Client: What stands out at this site on the target, a bacterial winged helix-turn-helix transcriptional regulator?

Consultant: A glutamate on one of its helices, which hydrogen-bonds to the beginning of the binder's first helix. Every structure and outcome here is a computed prediction, with nothing measured experimentally.

Client: The target sequence, possibly a single domain, is: MSGKPNAGQLWIVLARCHRALSLLVERSVASAGLGLSDFMILEALLHKGPLTIGEIQTKVLLASGSMTAAADRLERKGCIVRKPDAHDRRAKVLELTREGKKLMTRIFGRHMAELESWMSVLSHKEMEEVYTTLKKLGLHSAAIYEAGDATPQAATENRERHNTQQKGTS

Our starting 71-residue minibinder is: MTNFEEYTFSQLMKEVEKRFGEDLLVAIMSASEEELDEMIEAAENNEELSEDDRFLLVVYIKQMKQLKYGW

In silico complex, binder last:
Amino acid sequence: MSGKPNAGQLWIVLARCHRALSLLVERSVASAGLGLSDFMILEALLHKGPLTIGEIQTKVLLASGSMTAAADRLERKGCIVRKPDAHDRRAKVLELTREGKKLMTRIFGRHMAELESWMSVLSHKEMEEVYTTLKKLGLHSAAIYEAGDATPQAATENRERHNTQQKGTS
Amino acid sequence: MTNFEEYTFSQLMKEVEKRFGEDLLVAIMSASEEELDEMIEAAENNEELSEDDRFLLVVYIKQMKQLKYGW
Repeated sequence: MSGKPNAGQLWIVLARCHRALSLLVERSVASAGLGLSDFMILEALLHKGPLTIGEIQTKVLLASGSMTAAADRLERKGCIVRKPDAHDRRAKVLELTREGKKLMTRIFGRHMAELESWMSVLSHKEMEEVYTTLKKLGLHSAAIYEAGDATPQAATENRERHNTQQKGTS
Repeated sequence: MTNFEEYTFSQLMKEVEKRFGEDLLVAIMSASEEELDEMIEAAENNEELSEDDRFLLVVYIKQMKQLKYGW
């Protein structure tokens, strides 16, 4: 009767696991003197190169917030610079400075070591199994969402699903 | 040869820093996907690297690419 998890139980455990790990990450970046928004901006710029504030908001923060305040803090710390966008002179492009790149390289290395430590409760086999299973589920879920966007009646449905792009939240 | 595929990512980072210095770590960390592909090819074809050093760089850069750009 109670030996097998069902899909609802799995959904809840996934959400709780992600939340528990996220709290550890937030505390860790705070010890380096960064807010979570500061870290997310730096990570986006590291991964994607120079971005406008609008592009960053799309990638890391969907709601309004203190994105501008975080960018101002990072600029005052010498971690980023703002430059006019060559294609839209009213837009500003954020770019990591040399100091920002060095800071993020150090923080990322510490972050990876911490993740490895926090996840050490998993054996090597367990890590591989979780990774493979979550990747399979995630790719399948993304494909289902994309197929719904491609249907002929998708205009209104796409607008609603766009607001809930994360299949796991809908 | 050292089996770097069994190292954790942070262990790979420490070994790359030890052998090649921080500037290479920064360069790899900030590289685009295309630049990482070019770095992998350059490492694979670098006859001045020992076989062990070449394997370390290729493993590390491939893992970085997967981390930054993989699903």

How do they meet?

Consultant: That glutamate is the target's E116, bonded to binder T8, F9 and S10. Binder F9 also rests against target F108 and M112. The binder's second helix lies along target K101, K102 and T105, and its fourth reaches H47 and F108.

Client: Claim: the L25M+V26R variant and the starting design bind about equally. True or false?

Consultant: False; the variant is predicted to bind worse, so the start remains the working design. Binder L25 rests on target T105, while M25 finds no steady partner. Binder V26 fits against K101, K102 and T105, while R26 keeps only T105. Arginine may be unwelcome beside those lysines, though either substitution could be responsible.

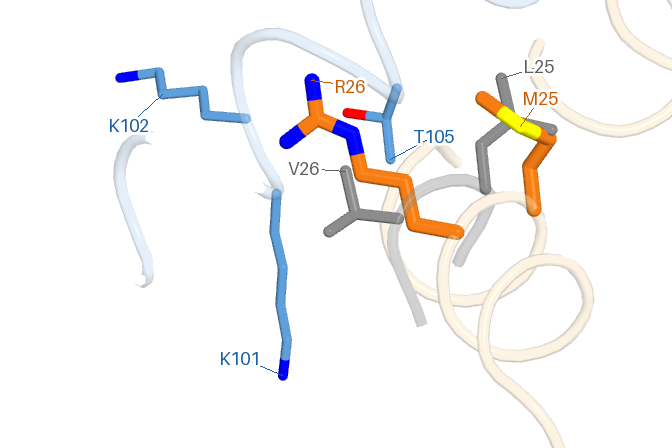
V26R and L25M near target K101, K102 and T105, with old side chains gray, new ones orange and target residues blue. Here and below, any dashes link polar atoms that lie close in one sampled model; the text goes by what most predictions agree on, which may be fewer bonds.

Client: If we swap in E47P+M64R, does the binder hold on any differently?

Consultant: Yes, it is predicted to hold on better, and this becomes the working design. In the fourth helix, M64 only grazes target F108, whereas R64 hydrogen-bonds to H47 and the backbone of L46. Binder K68 also gains a bond to the H47 backbone. Arginine's reach and hydrogen-bond donors probably help, although loop position 47, without steady contact either way, could contribute indirectly.

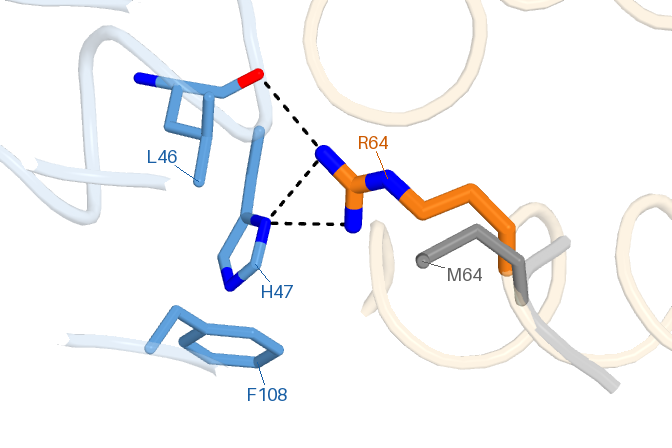
M64R with target L46, H47 and F108.

Client: Would S10T+W71E be worth keeping?

Consultant: No, predicted binding declines sharply, and the model cannot place the binder with confidence. Binder S10 lies against target M112 and A113 and bonds to E116 through both backbone and side chain. Threonine keeps a hydroxyl, but its extra methyl may disturb that geometry. Terminal W71 has no steady contact in the working design, yet a charge there could matter too.

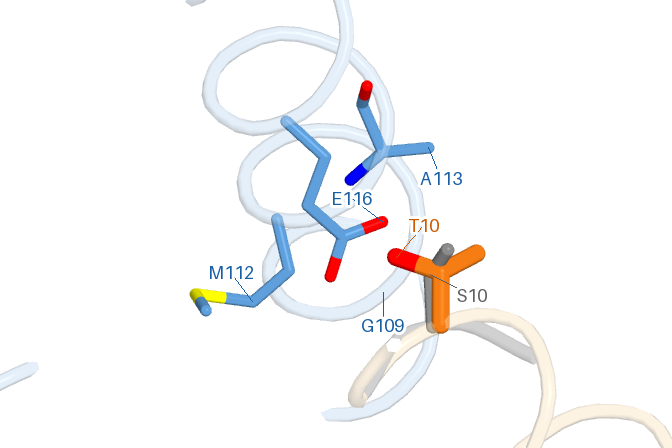
S10T laid onto the earlier design's pose, with target G109, M112, A113 and E116.

Client: What's the verdict on S10K+E22Q?

Consultant: Unfavorable: much weaker predicted binding. Lysine might seem a natural partner for target E116, but K10 rests on G109 instead, and serine's bonds disappear. Binder T8 also leaves E116, and F9 leaves M112. In the second helix, Q22 gives up the salt bridge from E22 to target R106, so there is damage in both places.

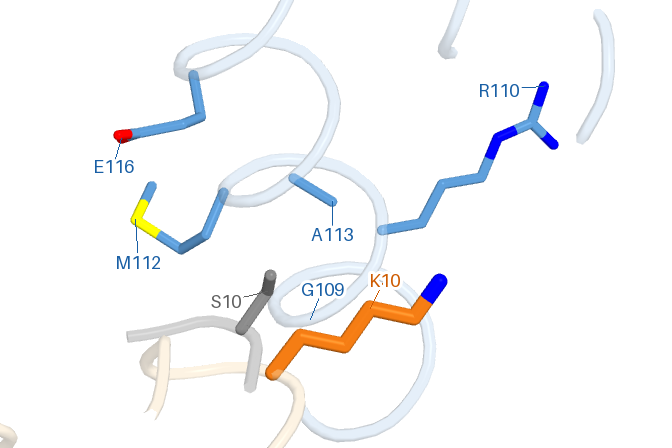
S10K with target G109, R110, M112, A113 and E116.

Client: Could S10G+L25N cost the binder some grip?

Consultant: Yes, the modelled grip loosens. Binder G10 lacks the bonds to target E116 and merely brushes G109, while polar N25 hardly reaches T105, where leucine sits well. Binder K68 also stops packing against H47. Smallness alone seems insufficient at position 10, though the losses cannot be separated.

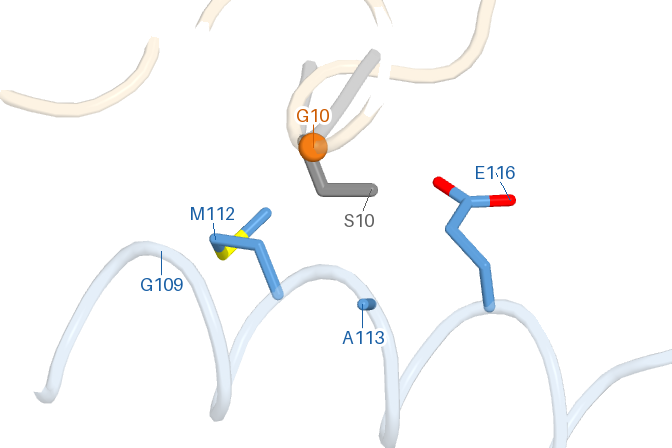
S10G with target G109, M112, A113 and E116.

Client: Claim: S30T+Y69E binds about as well as the working design. True or false?

Consultant: False; it is predicted to bind better, and both substitutions carry forward. Binder T30 lies against target K101 just as serine does. In the fourth helix, Y69 skims K48, while E69 has no steady contact, and binder K68 loses its packing against H47. These contacts don't explain the gain.

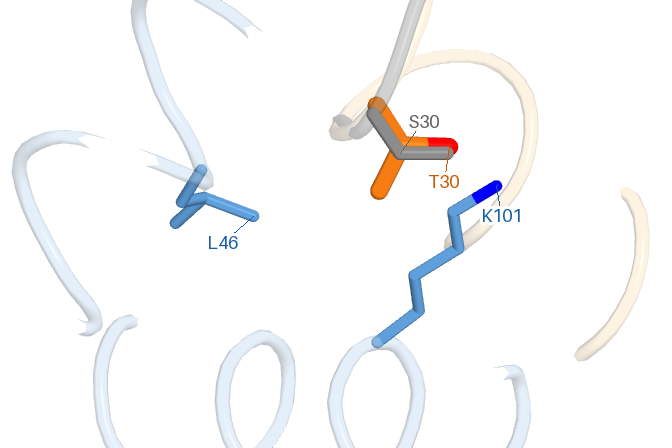
S30T with target L46 and K101.

Client: If we swap in F9E+E22F, does the hold change?

Consultant: Yes, the binder is predicted to lose much of its hold, with no reliable placement. Binder F9 lays its ring on target F108 and M112 while its backbone bonds to E116. Glutamate would put a charge on that greasy patch, close to another negative charge. That is the likelier cause, since binder E22 now only grazes K102 and R106, but it isn't isolated.

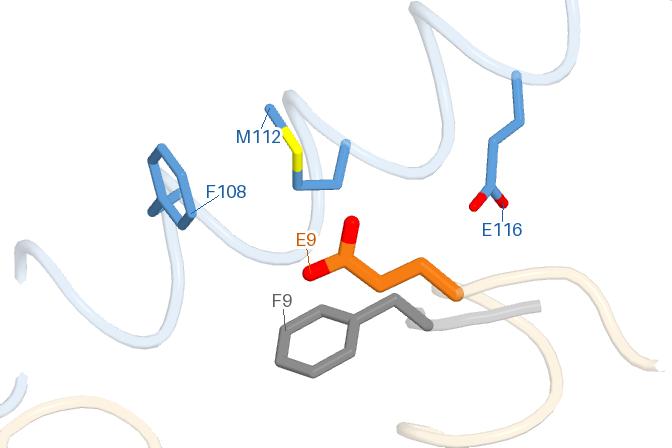
F9E with target F108, M112 and E116.

Client: Would Y60F+W71Y be worth adopting?

Consultant: Yes, predicted binding improves, making this the working design. By now binder W71 lies against target E43, A44, H47, K48 and K59, with a hydrogen bond to H47. Y71 gives up that bond, A44 and K59, keeps the other packing and adds L61. The smaller ring may fit better. Position 60, in the fourth helix, has no steady target contact with either residue but might affect the binder's own fold.

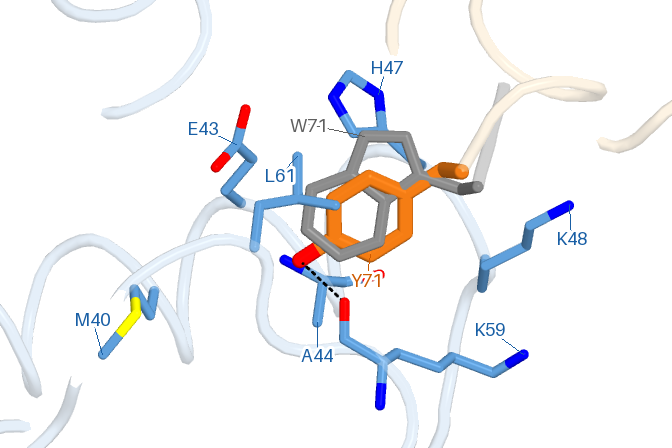
W71Y with target E43, A44, H47, K48, K59 and L61.

Client: And the verdict on E22Y+T30D?

Consultant: Unfavorable: far weaker predicted binding, and no trustworthy arrangement of the complex. Binder E22 only brushes target K102, while T30 sits against K101. Aspartate might be expected to attract that lysine, but perhaps this spot suits an uncharged side chain. The bulky Y22 could equally be at fault.

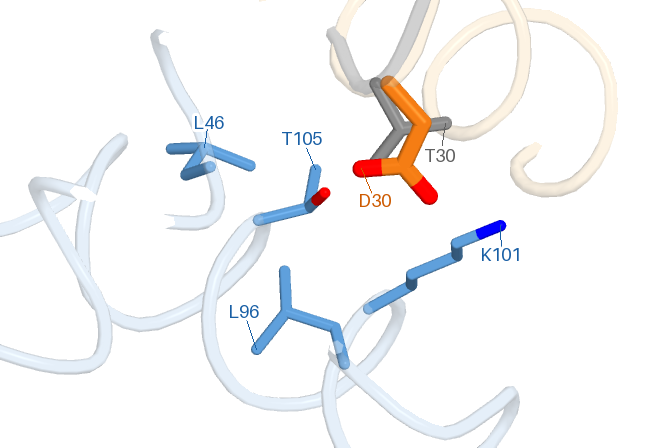
T30D laid onto the earlier design's pose, with target L46, L96, K101 and T105.

Client: Could S10F+V26S cost some grip?

Consultant: Yes, the predicted grip loosens greatly. Binder F10 rests on target G109 and A113 without bonding to E116. Its neighbors T8 and F9 lose their E116 bonds too, and F9 leaves F108. Meanwhile S26 hardly reaches K101 and T105, and loses K102, probably because it lacks valine's nonpolar bulk.

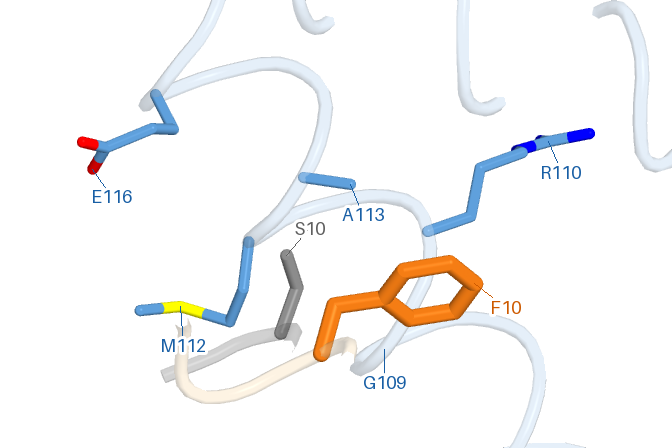
S10F with target G109, R110, M112, A113 and E116.

Client: Claim: M13Q+R64S and the working design bind about equally. True or false?

Consultant: False; the variant is computed to bind worse. In the first helix, Q13 trades methionine's packing on target G109 for a bond to the T105 backbone. S64, presumably too short, loses arginine's bonds to L46 and H47, and binder M29 leaves L46. Binder K68 moves its bond from the H47 backbone to that of L46, and E33 gains a salt bridge with K48, but the new polar contacts apparently don't compensate.

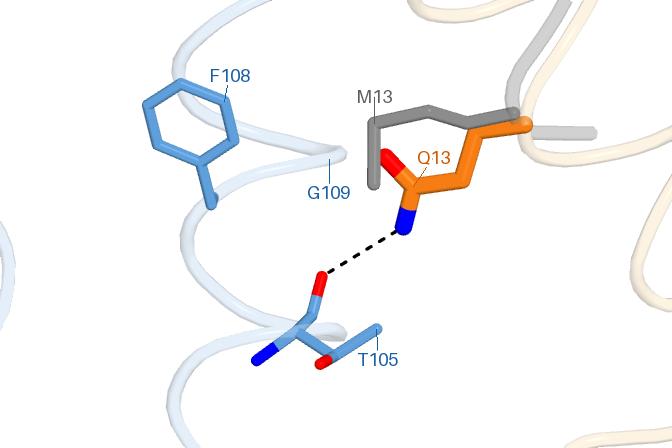
M13Q with target T105, F108 and G109.

Client: If we swap in D23E+R64K, does the binder hold on differently?

Consultant: Yes, its predicted hold weakens. Binder D23 only skims target K102, and the longer E23 forms a salt bridge with R98. K64 still bonds to H47 but misses the L46 backbone. Binder L67 picks up H47, while Y71 loses L61. Arginine's broad tip may bridge L46 and H47 in a way that lysine's single amine does not.

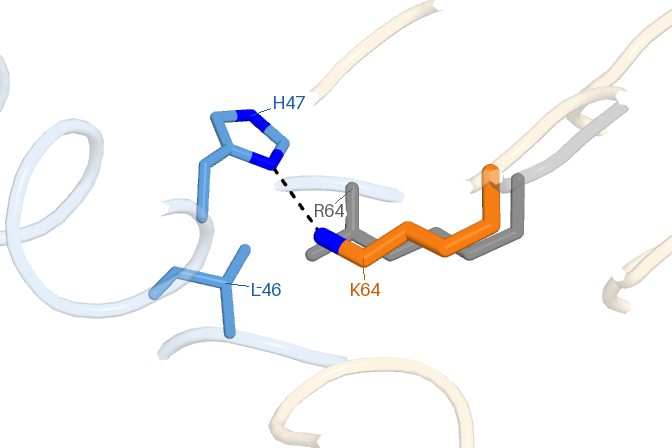
R64K with target L46 and H47.

Client: Would E69Y+Y71I be worth keeping?

Consultant: No, predicted binding declines. Binder I71 abandons tyrosine's place against target E43, H47, K48 and L61, and just grazes K135. That patch seems to prefer a flat ring. Position 69 has no steady contact either way, but this also undoes part of an earlier improvement, so it may share the blame.

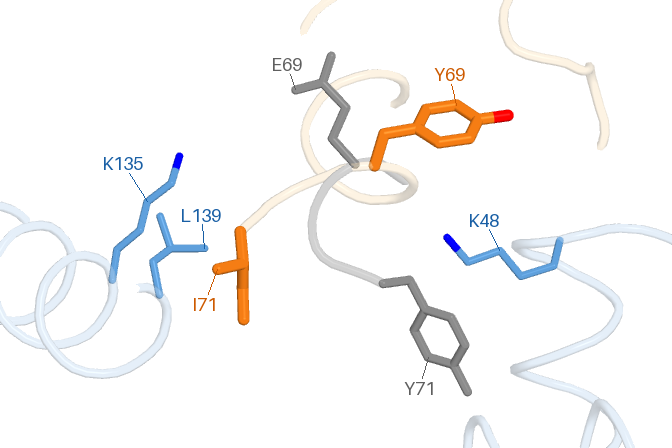
Y71I and E69Y, with the old binder laid onto the new pose, near target K48, K135 and L139.

Client: What's the verdict on D23A+L25V?

Consultant: Unfavorable: predicted binding is much weaker, and the binder's position becomes uncertain. Alanine removes D23's charge near target K102, and valine shortens the side chain that rests on T105. Valine also suits helices less well than leucine. Such modest contacts don't fully explain so large a drop.

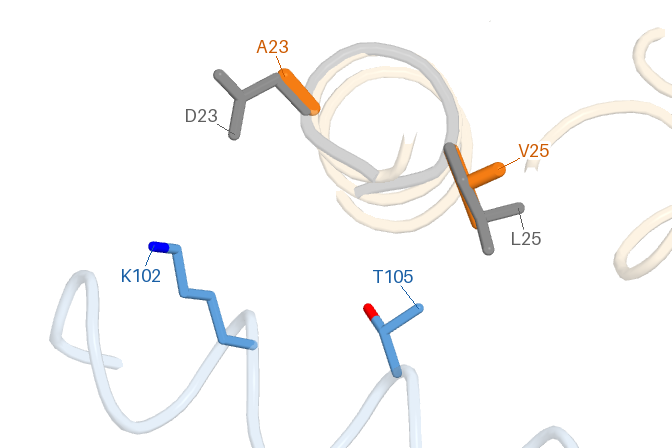
D23A and L25V laid onto the earlier design's pose, with target K102 and T105.

Client: Could T8H+S10Y cost some grip?

Consultant: Yes, the modelled grip loosens. Binder H8 keeps threonine's packing and hydrogen bond with target E116. Y10 lies against M112, A113 and E116 but forms neither of serine's bonds. F9 loses its backbone bond to E116, and Y71 loses L61, though L67 gains M112. A large ring can apparently fit here, but its packing seems a poor trade for those bonds.

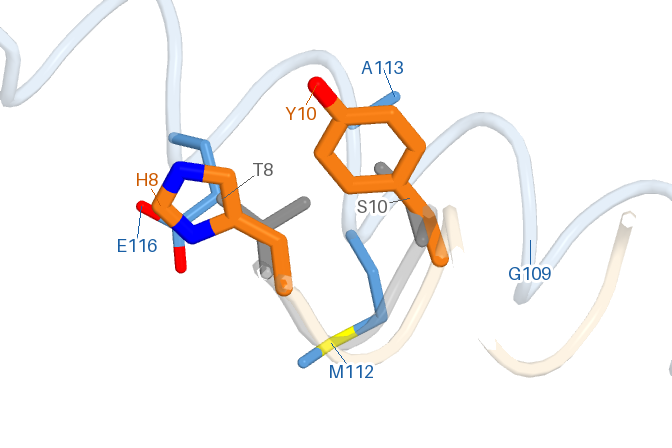
S10Y and T8H with target G109, M112, A113 and E116.

Client: Which design comes out best overall?

Consultant: The one carrying S30T+E47P+Y60F+M64R+Y69E+W71Y. It is predicted to bind far better than the start, with a confidently modelled interface. Its sequence is: MTNFEEYTFSQLMKEVEKRFGEDLLVAIMTASEEELDEMIEAAENNPELSEDDRFLLVVFIKQRKQLKEGY

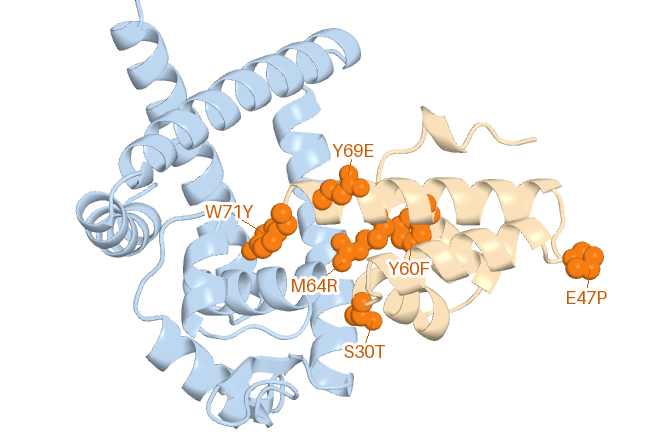
The whole final complex, with the target pale blue, the binder pale orange and side chains that differ from the start as orange spheres.

Client: So what does this target want from a binder?

Consultant: The predictions favor hydrogen bonds to target E116 from binder positions 8 to 10, with serine at 10 and phenylalanine at 9 covering F108 and M112. Along the target stretch from K101 to G109, they favor nonpolar packing from binder M13, L25, V26 and M29, with threonine at 30 and L67 against F108. Around target L46, H47 and K48, they favor arginine at 64, hydrogen bonds from K68 and an aromatic ring at 71, preferably tyrosine.

They argue against replacing S10 or L25, putting a negative charge at 9 or 30, making 26 polar, or shortening 64. Extra salt bridges don't rescue designs that lose established contacts. Since the substitutions all come in pairs, each preference for a single position remains an inference.